Minibinder mutations against an archaeal phosphoesterase

The starting design is a 66-residue minibinder that lays two helices and two strands against a phosphoesterase from Archaea. The complexes described here are models, and every binding outcome is a prediction drawn from them rather than a measurement.

Target sequence: MTFGVRLIVGLISDTHDRIRSIKRAMSLFREEGVELVLHAGDIISPFTAKYFDIEMIAVFGNNDGDRLNLEKNFSNCRFLGEFGEVELSNGKKVFLIHKLEDWLLEVLVSSGRYLAIVHGHTHVPEIKELGGTKVVNPGEACGYVSGKETVALLDTEREEVWIKTLRS

Starting binder sequence: RNFEFEEEDGGEEASKEFLSLIMEARKYEKDGDREKFREYYNKMLKMVKSGKIFRVRVKKKKKKKR

Backbone model:
Amino acid sequence: MTFGVRLIVGLISDTHDRIRSIKRAMSLFREEGVELVLHAGDIISPFTAKYFDIEMIAVFGNNDGDRLNLEKNFSNCRFLGEFGEVELSNGKKVFLIHKLEDWLLEVLVSSGRYLAIVHGHTHVPEIKELGGTKVVNPGEACGYVSGKETVALLDTEREEVWIKTLRS
Amino acid sequence: RNFEFEEEDGGEEASKEFLSLIMEARKYEKDGDREKFREYYNKMLKMVKSGKIFRVRVKKKKKKKR
């Protein structure tokens, strides 16, 4: 038994306690076969943990103040702190951080180490490719700033990424 | 749970060190101190290239029943 298992990873950021958006995102991810979610930060309240019902790895954003209780309440999530590197089961690596300065992006891309760099903070969905690296902001799941609730999907085998708008 | 998350020994210390470099780079960029900024930029690049970054490995759990 040596099947190549396709791994599609859900990318989400800036959920800002909007429970309806969290539920829609998890539903969309399940429909797409996502079993692992990467959260680029600004979750906010520990009490939203029960709505994130897919296994998750997360970093903290600038509005994540109650970090101890976030870690305590989110039993199905591994928090990496301010940033971290996730090595997926197929050996490919993703760098996860909330706020990504241009010079830090340049450092990370120049390393040649990453399939993808995933970030948030700006609330603007964006996908670009630099030096063979996908640079992905899934946008704001909450939609409070732009009126558009977005997430992203990363096909780690095909090395493809795309933005999805959440629908009611 | 479908996954196990494995961590490298010393990952927390590597995270603290890299975060410190980020904060220094931010400071010197804001101050306009290009020489100091470049110093911390190069330190960050060296750390990333050498793999001295906090890493979590995702392993699929084996299904043992059903």
């Amino acid at each position: 038994m040596t099947f190549g298992v396709r791994l599609i990873v859900g990318l989400i950021s800036d959920t800002h306690d909007r429970i309806r958006s969290i539920k829609r995102a998890m539903s969309l991810f399940r429909e797409e076969g996502v079993e692992l979610v990467l959260h680029a930060g600004d979750i906010i309240s520990p009490f939203t943990a029960k709505y994130f019902d897919i296994e998750m790895i997360a970093v903290f954003g600038n509005n994540d103040g109650d970090r101890l209780n976030l870690e305590k309440n989110f039993s199905n999530c591994r928090f990496l702190g301010e940033f971290g590197e996730v090595e997926l089961s197929n050996g490919k690596k993703v760098f996860l951080i909330h706020k990504l300065e241009d010079w830090l992006l340049e450092v990370l891309v120049s390393s040649g180490r990453y399939l993808a760099i995933v970030h948030g903070h700006t609330h603007v969905p964006e996908i670009k490719e630099l030096g063979g690296t996908k640079v992905v902001n899934p946008g704001e799941a909450c939609g409070y700033v732009s009126g558009k609730e977005t997430v992203a999907l990363l096909d780690t085998e095909r090395e493809e990424v795309w933005i999805k708008t959440l629908r009611s | 749970r479908n996954f196990e998350f494995e961590e490298e020994d010393g990952g927390e210390e590597a995270s603290k060190e890299f975060l410190s470099l980020i904060m220094e780079a931010r400071k010197y960029e804001k101050d306009g101190d290009r020489e100091k900024f470049r110093e911390y930029y190069n330190k960050m690049l060296k750390m990333v290239k050498s793999g001295k970054i906090f890493r979590v490995r995702v392993k699929k759990k084996k299904k043992k029943k059903r």

The binder's helices cover a largely hydrophobic patch made of target F83 and the target helix running from W103 to S111. Its first strand rests F3 and F5 on target L36, E55, I57 and R78. Its second strand and the preceding loop pair backbone to backbone with target E85 and E87, and the chain ends in a basic tail. Each mutant is compared with the parent, the best design up to that point. Mutations are always in the binder.

M44I leaves predicted binding unchanged. In the second helix, M44 packs against target W103 and V107, while the shorter, branched isoleucine reaches only W103. Nearby contacts rearrange: binder F18 leaves target L104 and, along with binder I53, meets target F95. These gains may offset the losses. The parent keeps methionine.

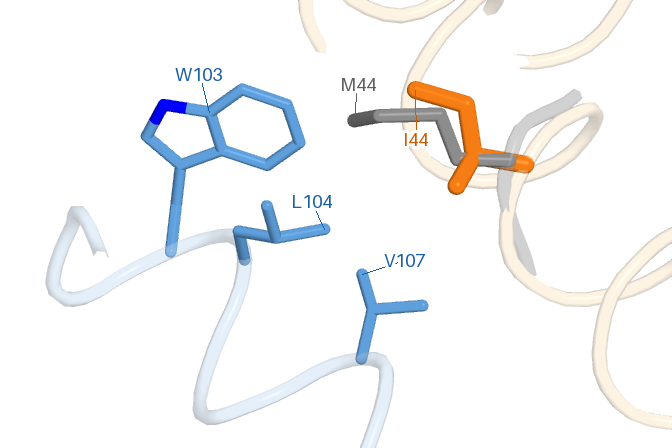
M44I with target W103, L104 and V107; close-ups show the old side chain in gray, the new one in orange and target residues in blue. Each close-up shows one of several predicted models, with close polar atoms joined by dashes; the description keeps to bonds found in a majority of the models.

R57L is expected to make no real difference to affinity. On the second strand, R57 both packs against target E87 and forms a salt bridge with it. Leucine keeps only the packing, which suggests that this charge pair contributes little on its own. The mutation is not kept.

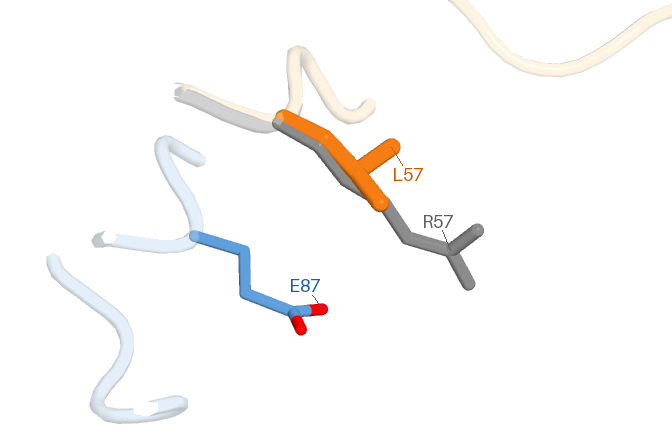
R57L beside target E87.

With E7M, predicted binding again stays level. The first-strand glutamate forms a salt bridge with target R78, and methionine packs against that arginine instead. Arginine has a hydrocarbon stem as well as a charged tip, so either kind of partner may suit it. E7 stays.

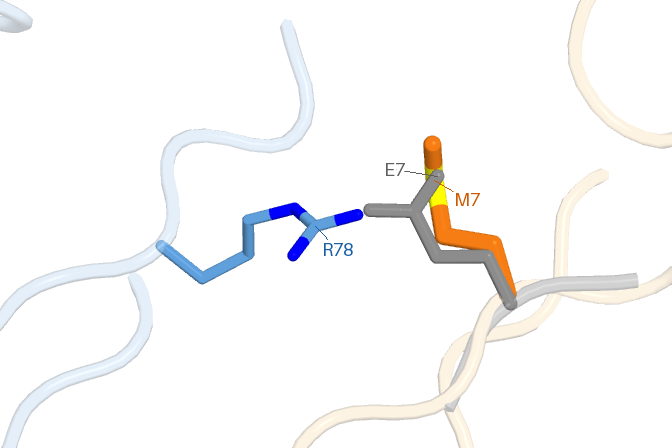
E7M next to target R78.

E29R is predicted to strengthen binding. At the end of the first helix, E29 hydrogen-bonds to target W103. Arginine packs against that ring and forms a salt bridge with target D102, although binder Y41 loses its hydrogen bond to target E106. The likely benefit is a long, positive side chain in place of a negative one beside the acidic target residues E101 and D102. This mutant becomes the parent.

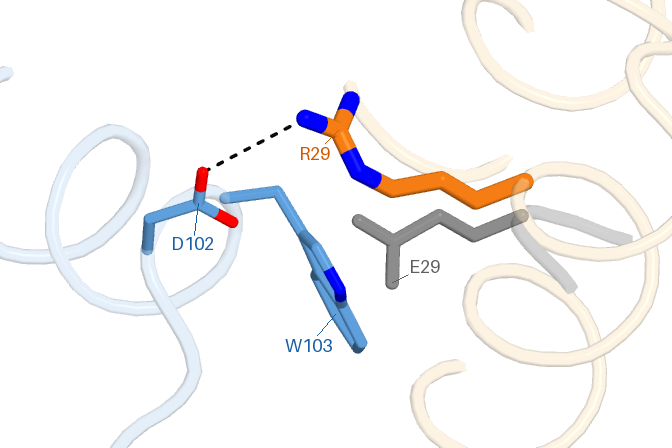
E29R with target D102 and W103.

For L19M, the model finds binding about as likely as before. L19 in the first helix lies against target F83. Methionine holds that contact and extends to target E82, but touching this polar neighbor apparently adds little. Leucine is retained.

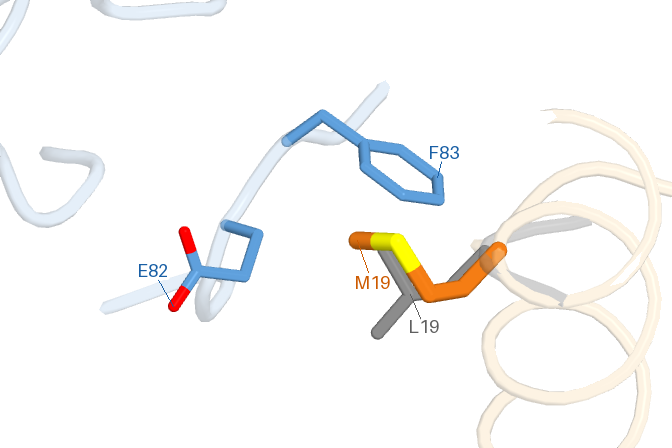
L19M alongside target E82 and F83.

K59R has no appreciable effect on predicted affinity. K59, on the second strand, has no stable partner on the target, whereas arginine forms a salt bridge with target E87. Meanwhile binder K60 loses its salt bridge with target E35, so one charge pair may simply replace another. The parent stands.

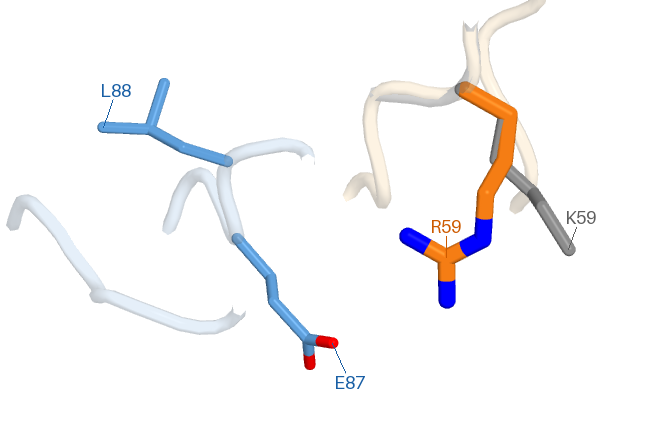
K59R near target E87 and L88.

A25V+R29E+K61E is expected to reduce affinity. Valine at 25 touches target W103 as alanine does, and position 61 stays free of the target with either charge. Going back to glutamate at 29 gives up the salt bridge with target D102 and trades packing on W103 for a hydrogen bond. That reversal is a plausible cause, given the outcome of E29R, though the other mutations may contribute. None is kept.

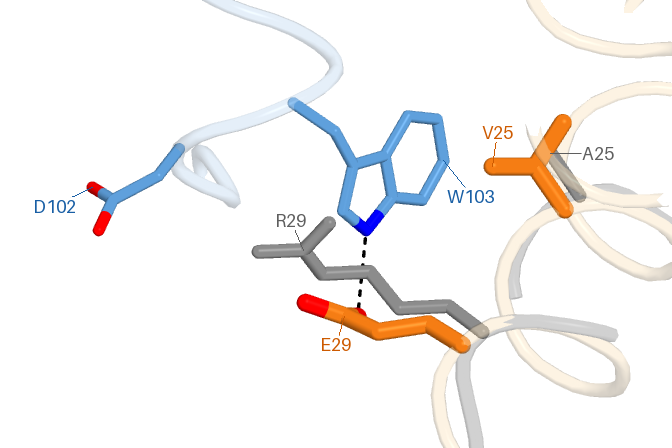
R29E and A25V with target D102 and W103.

Predicted binding is much weaker for R1E+F18V+K60I. F18 in the first helix spans target F83 and L104, but the small valine reaches only F83, and binder I22 also loses L104. At the N-terminus, glutamate only grazes the like-charged target E55, and binder N2 and F3 lose their backbone hydrogen bonds to it. Isoleucine at 60 swaps the salt bridge with target E35 for packing on target S89. With changes at such separate sites, no single mutation can be blamed, and the set is dropped.

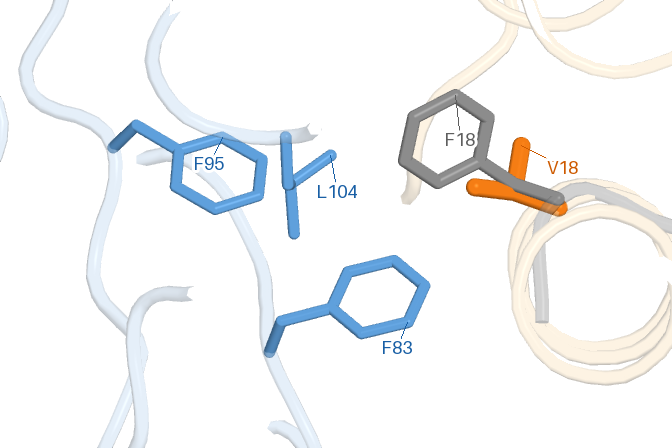
F18V among target F83, F95 and L104.

K62W neither improves nor reduces predicted binding. Position 62 is in the tail, where lysine and tryptophan alike make no lasting contact with the target. A large aromatic ring presumably needs a surface to settle on before it can help. Lysine stays.

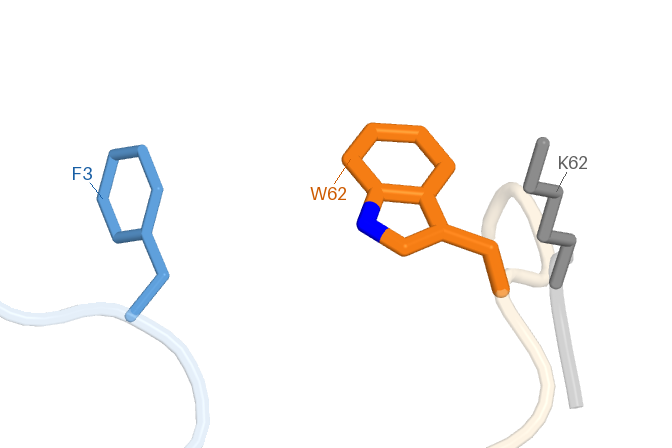
K62W, shown with target F3.

R66M is likewise neutral in the model. The binder's last residue has no persistent target contact before or after, so its charge seems to matter little. The parent is unchanged.

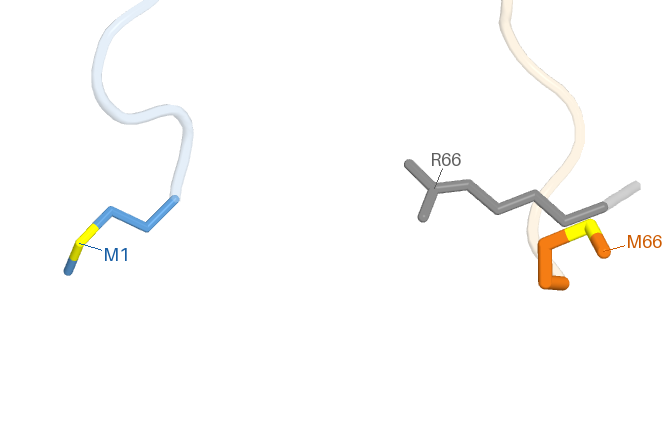
R66M, shown with target M1.

F37I+M44H+K62M is far less likely to bind, by the model. The binder shifts on the target. Isoleucine at 37 still touches target W103, but histidine at 44 leaves W103 and V107 for target F83, and position 62 remains unengaged. Binder F18 loses target L104, and the N-terminal backbone bonds to target E55 break. A polar histidine within the hydrophobic patch is a reasonable suspect, since isoleucine is tolerated there, but the loss of the ring at 37 could matter too. The mutant is discarded.

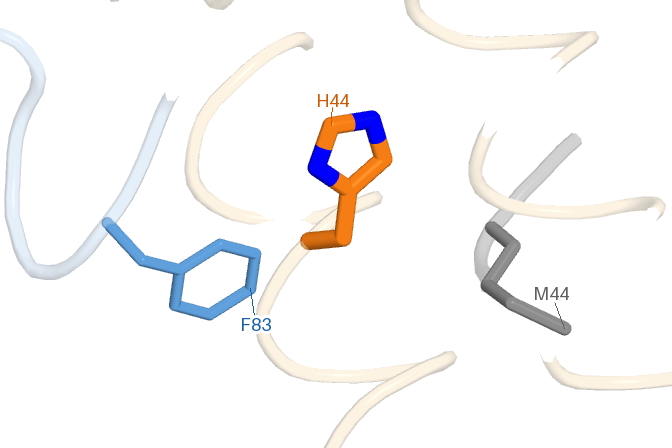
M44H with target F83, the old binder laid onto the new pose.

R55H leaves expected affinity where it is. In the loop before the second strand, R55 packs on target E85 and E87 and forms a salt bridge with E87, but it also sits near the positive target R113. Histidine keeps the packing, hydrogen-bonds to both glutamates and avoids that repulsion, in what looks like an even trade. It is not adopted.

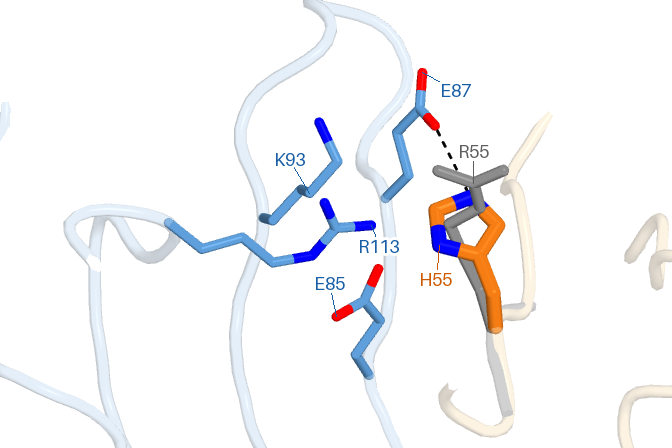
R55H among target E85, E87, K93 and R113.

R55I also gives about the same predicted binding as the parent. Isoleucine packs only on target E85, shedding both the attraction to E87 and the repulsion from R113. Together with the histidine result, this suggests that a positive charge brings little net benefit on this mixed-charge surface. R55 remains.

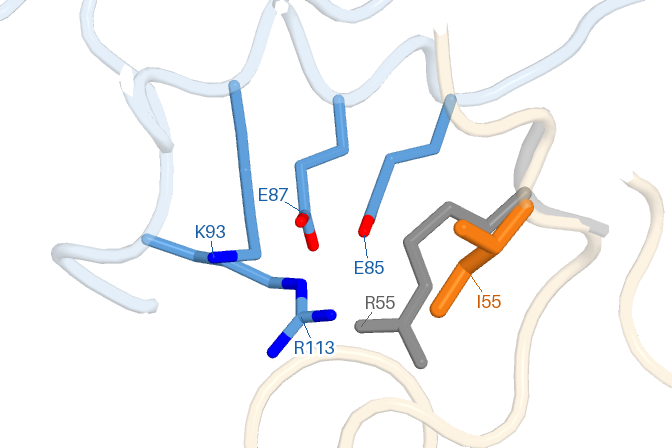
R55I among target E85, E87, K93 and R113.

F54M+K60R+K63R is expected to enhance affinity. Loop residue F54 packs on target R78 and L80, whereas methionine lies against target E85, E87 and K93. The backbone pairing with E85 passes from position 54 to binder R55, and binder I53 gains target F95. Arginine at 60 preserves the salt bridge with target E35, and position 63 makes no steady contact. Elsewhere, binder S15 meets target F83 and binder N2 hydrogen-bonds to E35, while binder R29 loses its bridge to target D102. A better-seated loop could explain the gain, but the mutations are not tested separately. All three pass into the new parent.

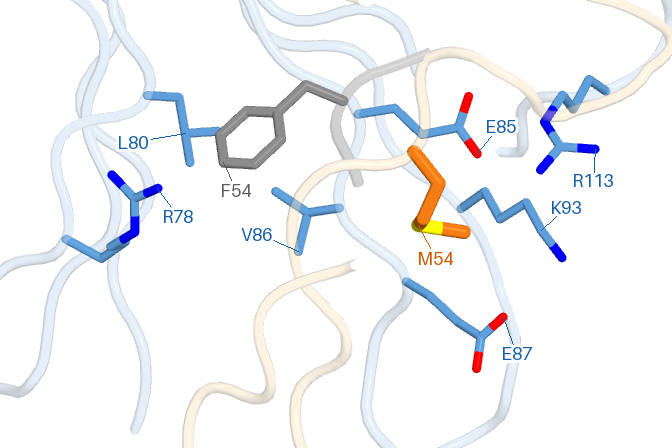
F54M with target R78, L80, E85, E87 and K93.

G51E+R57H+V58I is predicted to weaken binding sharply. Glutamate at loop position 51 gains a salt bridge with target R113, and histidine at 57 turns the salt bridge with target E87 into a hydrogen bond. Isoleucine at 58 still packs on target L36 and L88 but loses the backbone pairing with target S89. Binder I53 also leaves target F95. Replacing a flexible glycine or crowding the strand might disturb this segment, though the contacts do not clearly account for so large a drop. The parent is kept.

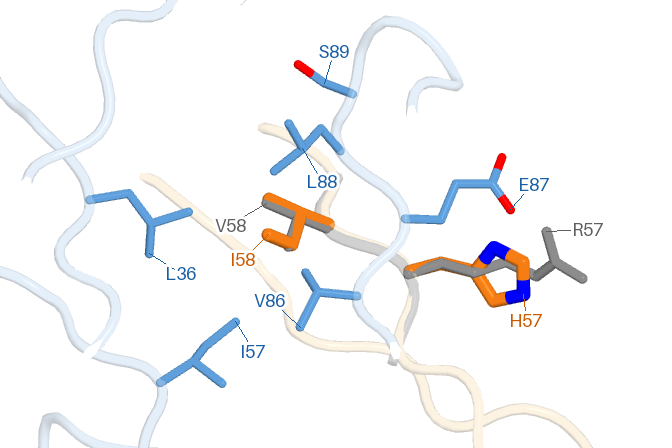
V58I and R57H with target L36, E87, L88 and S89.

With F18L+I22V+F37L, predicted binding is reduced. Each mutation shrinks a hydrophobic side chain on the helices. Leucine at 18 keeps target F83 but loses L104, valine at 22 keeps target W103 but loses F83 and L104, and leucine at 37 no longer holds W103. Thinner coverage of the patch is the probable cause, although each position's share is unknown. These mutations are not carried forward.

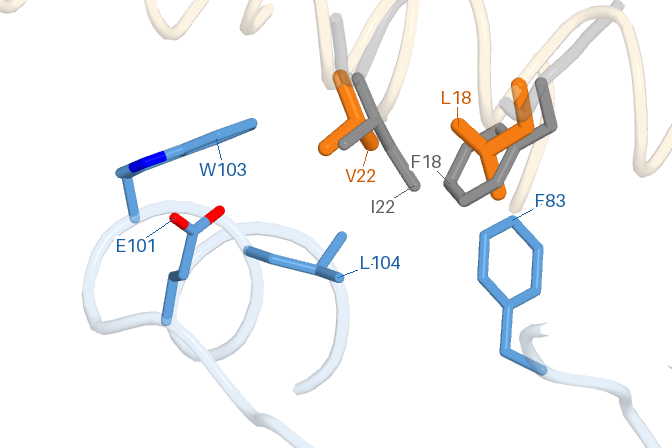
I22V and F18L with target F83, E101, W103 and L104.

The model makes R26P+R29W+V56I much less likely to bind. Proline at 26 still touches target W103 but cannot form the arginine's salt bridge with target E101, and it tends to distort a helix. Tryptophan at 29 loses W103, as does binder A25. Isoleucine at 56 keeps the strand pairing and adds packing on target R78 and L80. Disruption of the first helix may outweigh that extra packing, but this mutant cannot separate the effects. It is set aside.

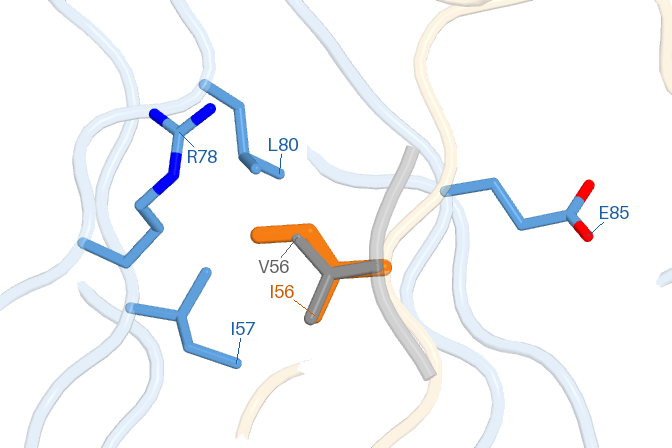
V56I with target I57, R78, L80 and E85.

F5I produces no clear change in predicted binding. On the first strand, F5 packs on target L36, I57 and R78. Isoleucine exchanges L36 for target E55 and adds a backbone hydrogen bond to R78, while binder N2 and F3 lose theirs to E55. The strand seems able to settle in more than one way. Phenylalanine stays.

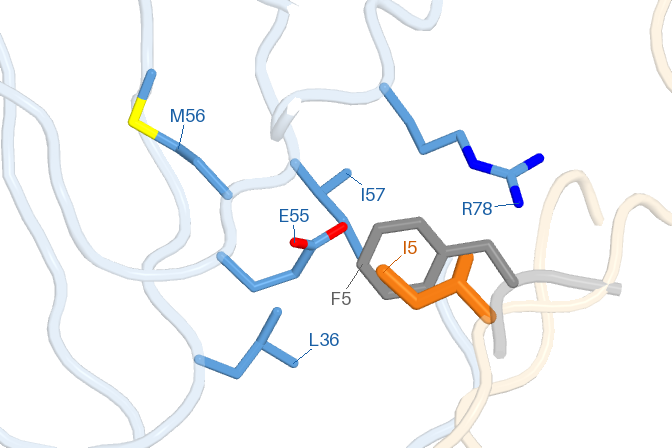
F5I with target L36, E55, I57 and R78.

The best design overall is the start plus E29R+F54M+K60R+K63R. Its predicted binding is far stronger than that of the starting design, and its interface is modeled with confidence.

Final binder sequence: RNFEFEEEDGGEEASKEFLSLIMEARKYRKDGDREKFREYYNKMLKMVKSGKIMRVRVKRKKRKKR

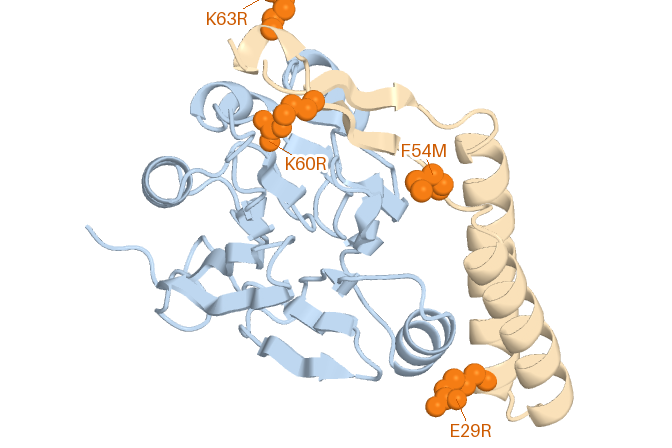
The final complex, with the target in pale blue, the binder in pale orange and the side chains that differ from the start as orange spheres.

The predictions favor a binder that fully covers target F83, W103, L104 and V107 with sizable hydrophobic side chains, here F18, I22, F37 and methionine or isoleucine at 44. Binder Y41, L45 and V48 extend that cover along the target helix. At its acidic end, around target E101 and D102, the best design has arginines at 26 and 29 that also lie against W103. Arginine is preferred to glutamate at 29, even though its salt bridge does not persist.

The other anchor is backbone pairing of binder residues 55 to 58 with target E85, E87 and S89, with V58 against target L36 and L88. The favored combination adds methionine at 54 and arginine at 60, the latter facing target E35. On the first strand, hydrophobic residues at 3 and 5 cover the area around target L36 and I57. Charges at binder 7, 55 and 57 are individually replaceable, and single changes in the tail bring no predicted gain.

The changes to avoid come from combined mutants, so each is a caution rather than an isolated effect: smaller side chains at 18, 22 and 37, a polar residue at 44, proline in the first helix, and changes around 51 and 58 that loosen the strand pairing.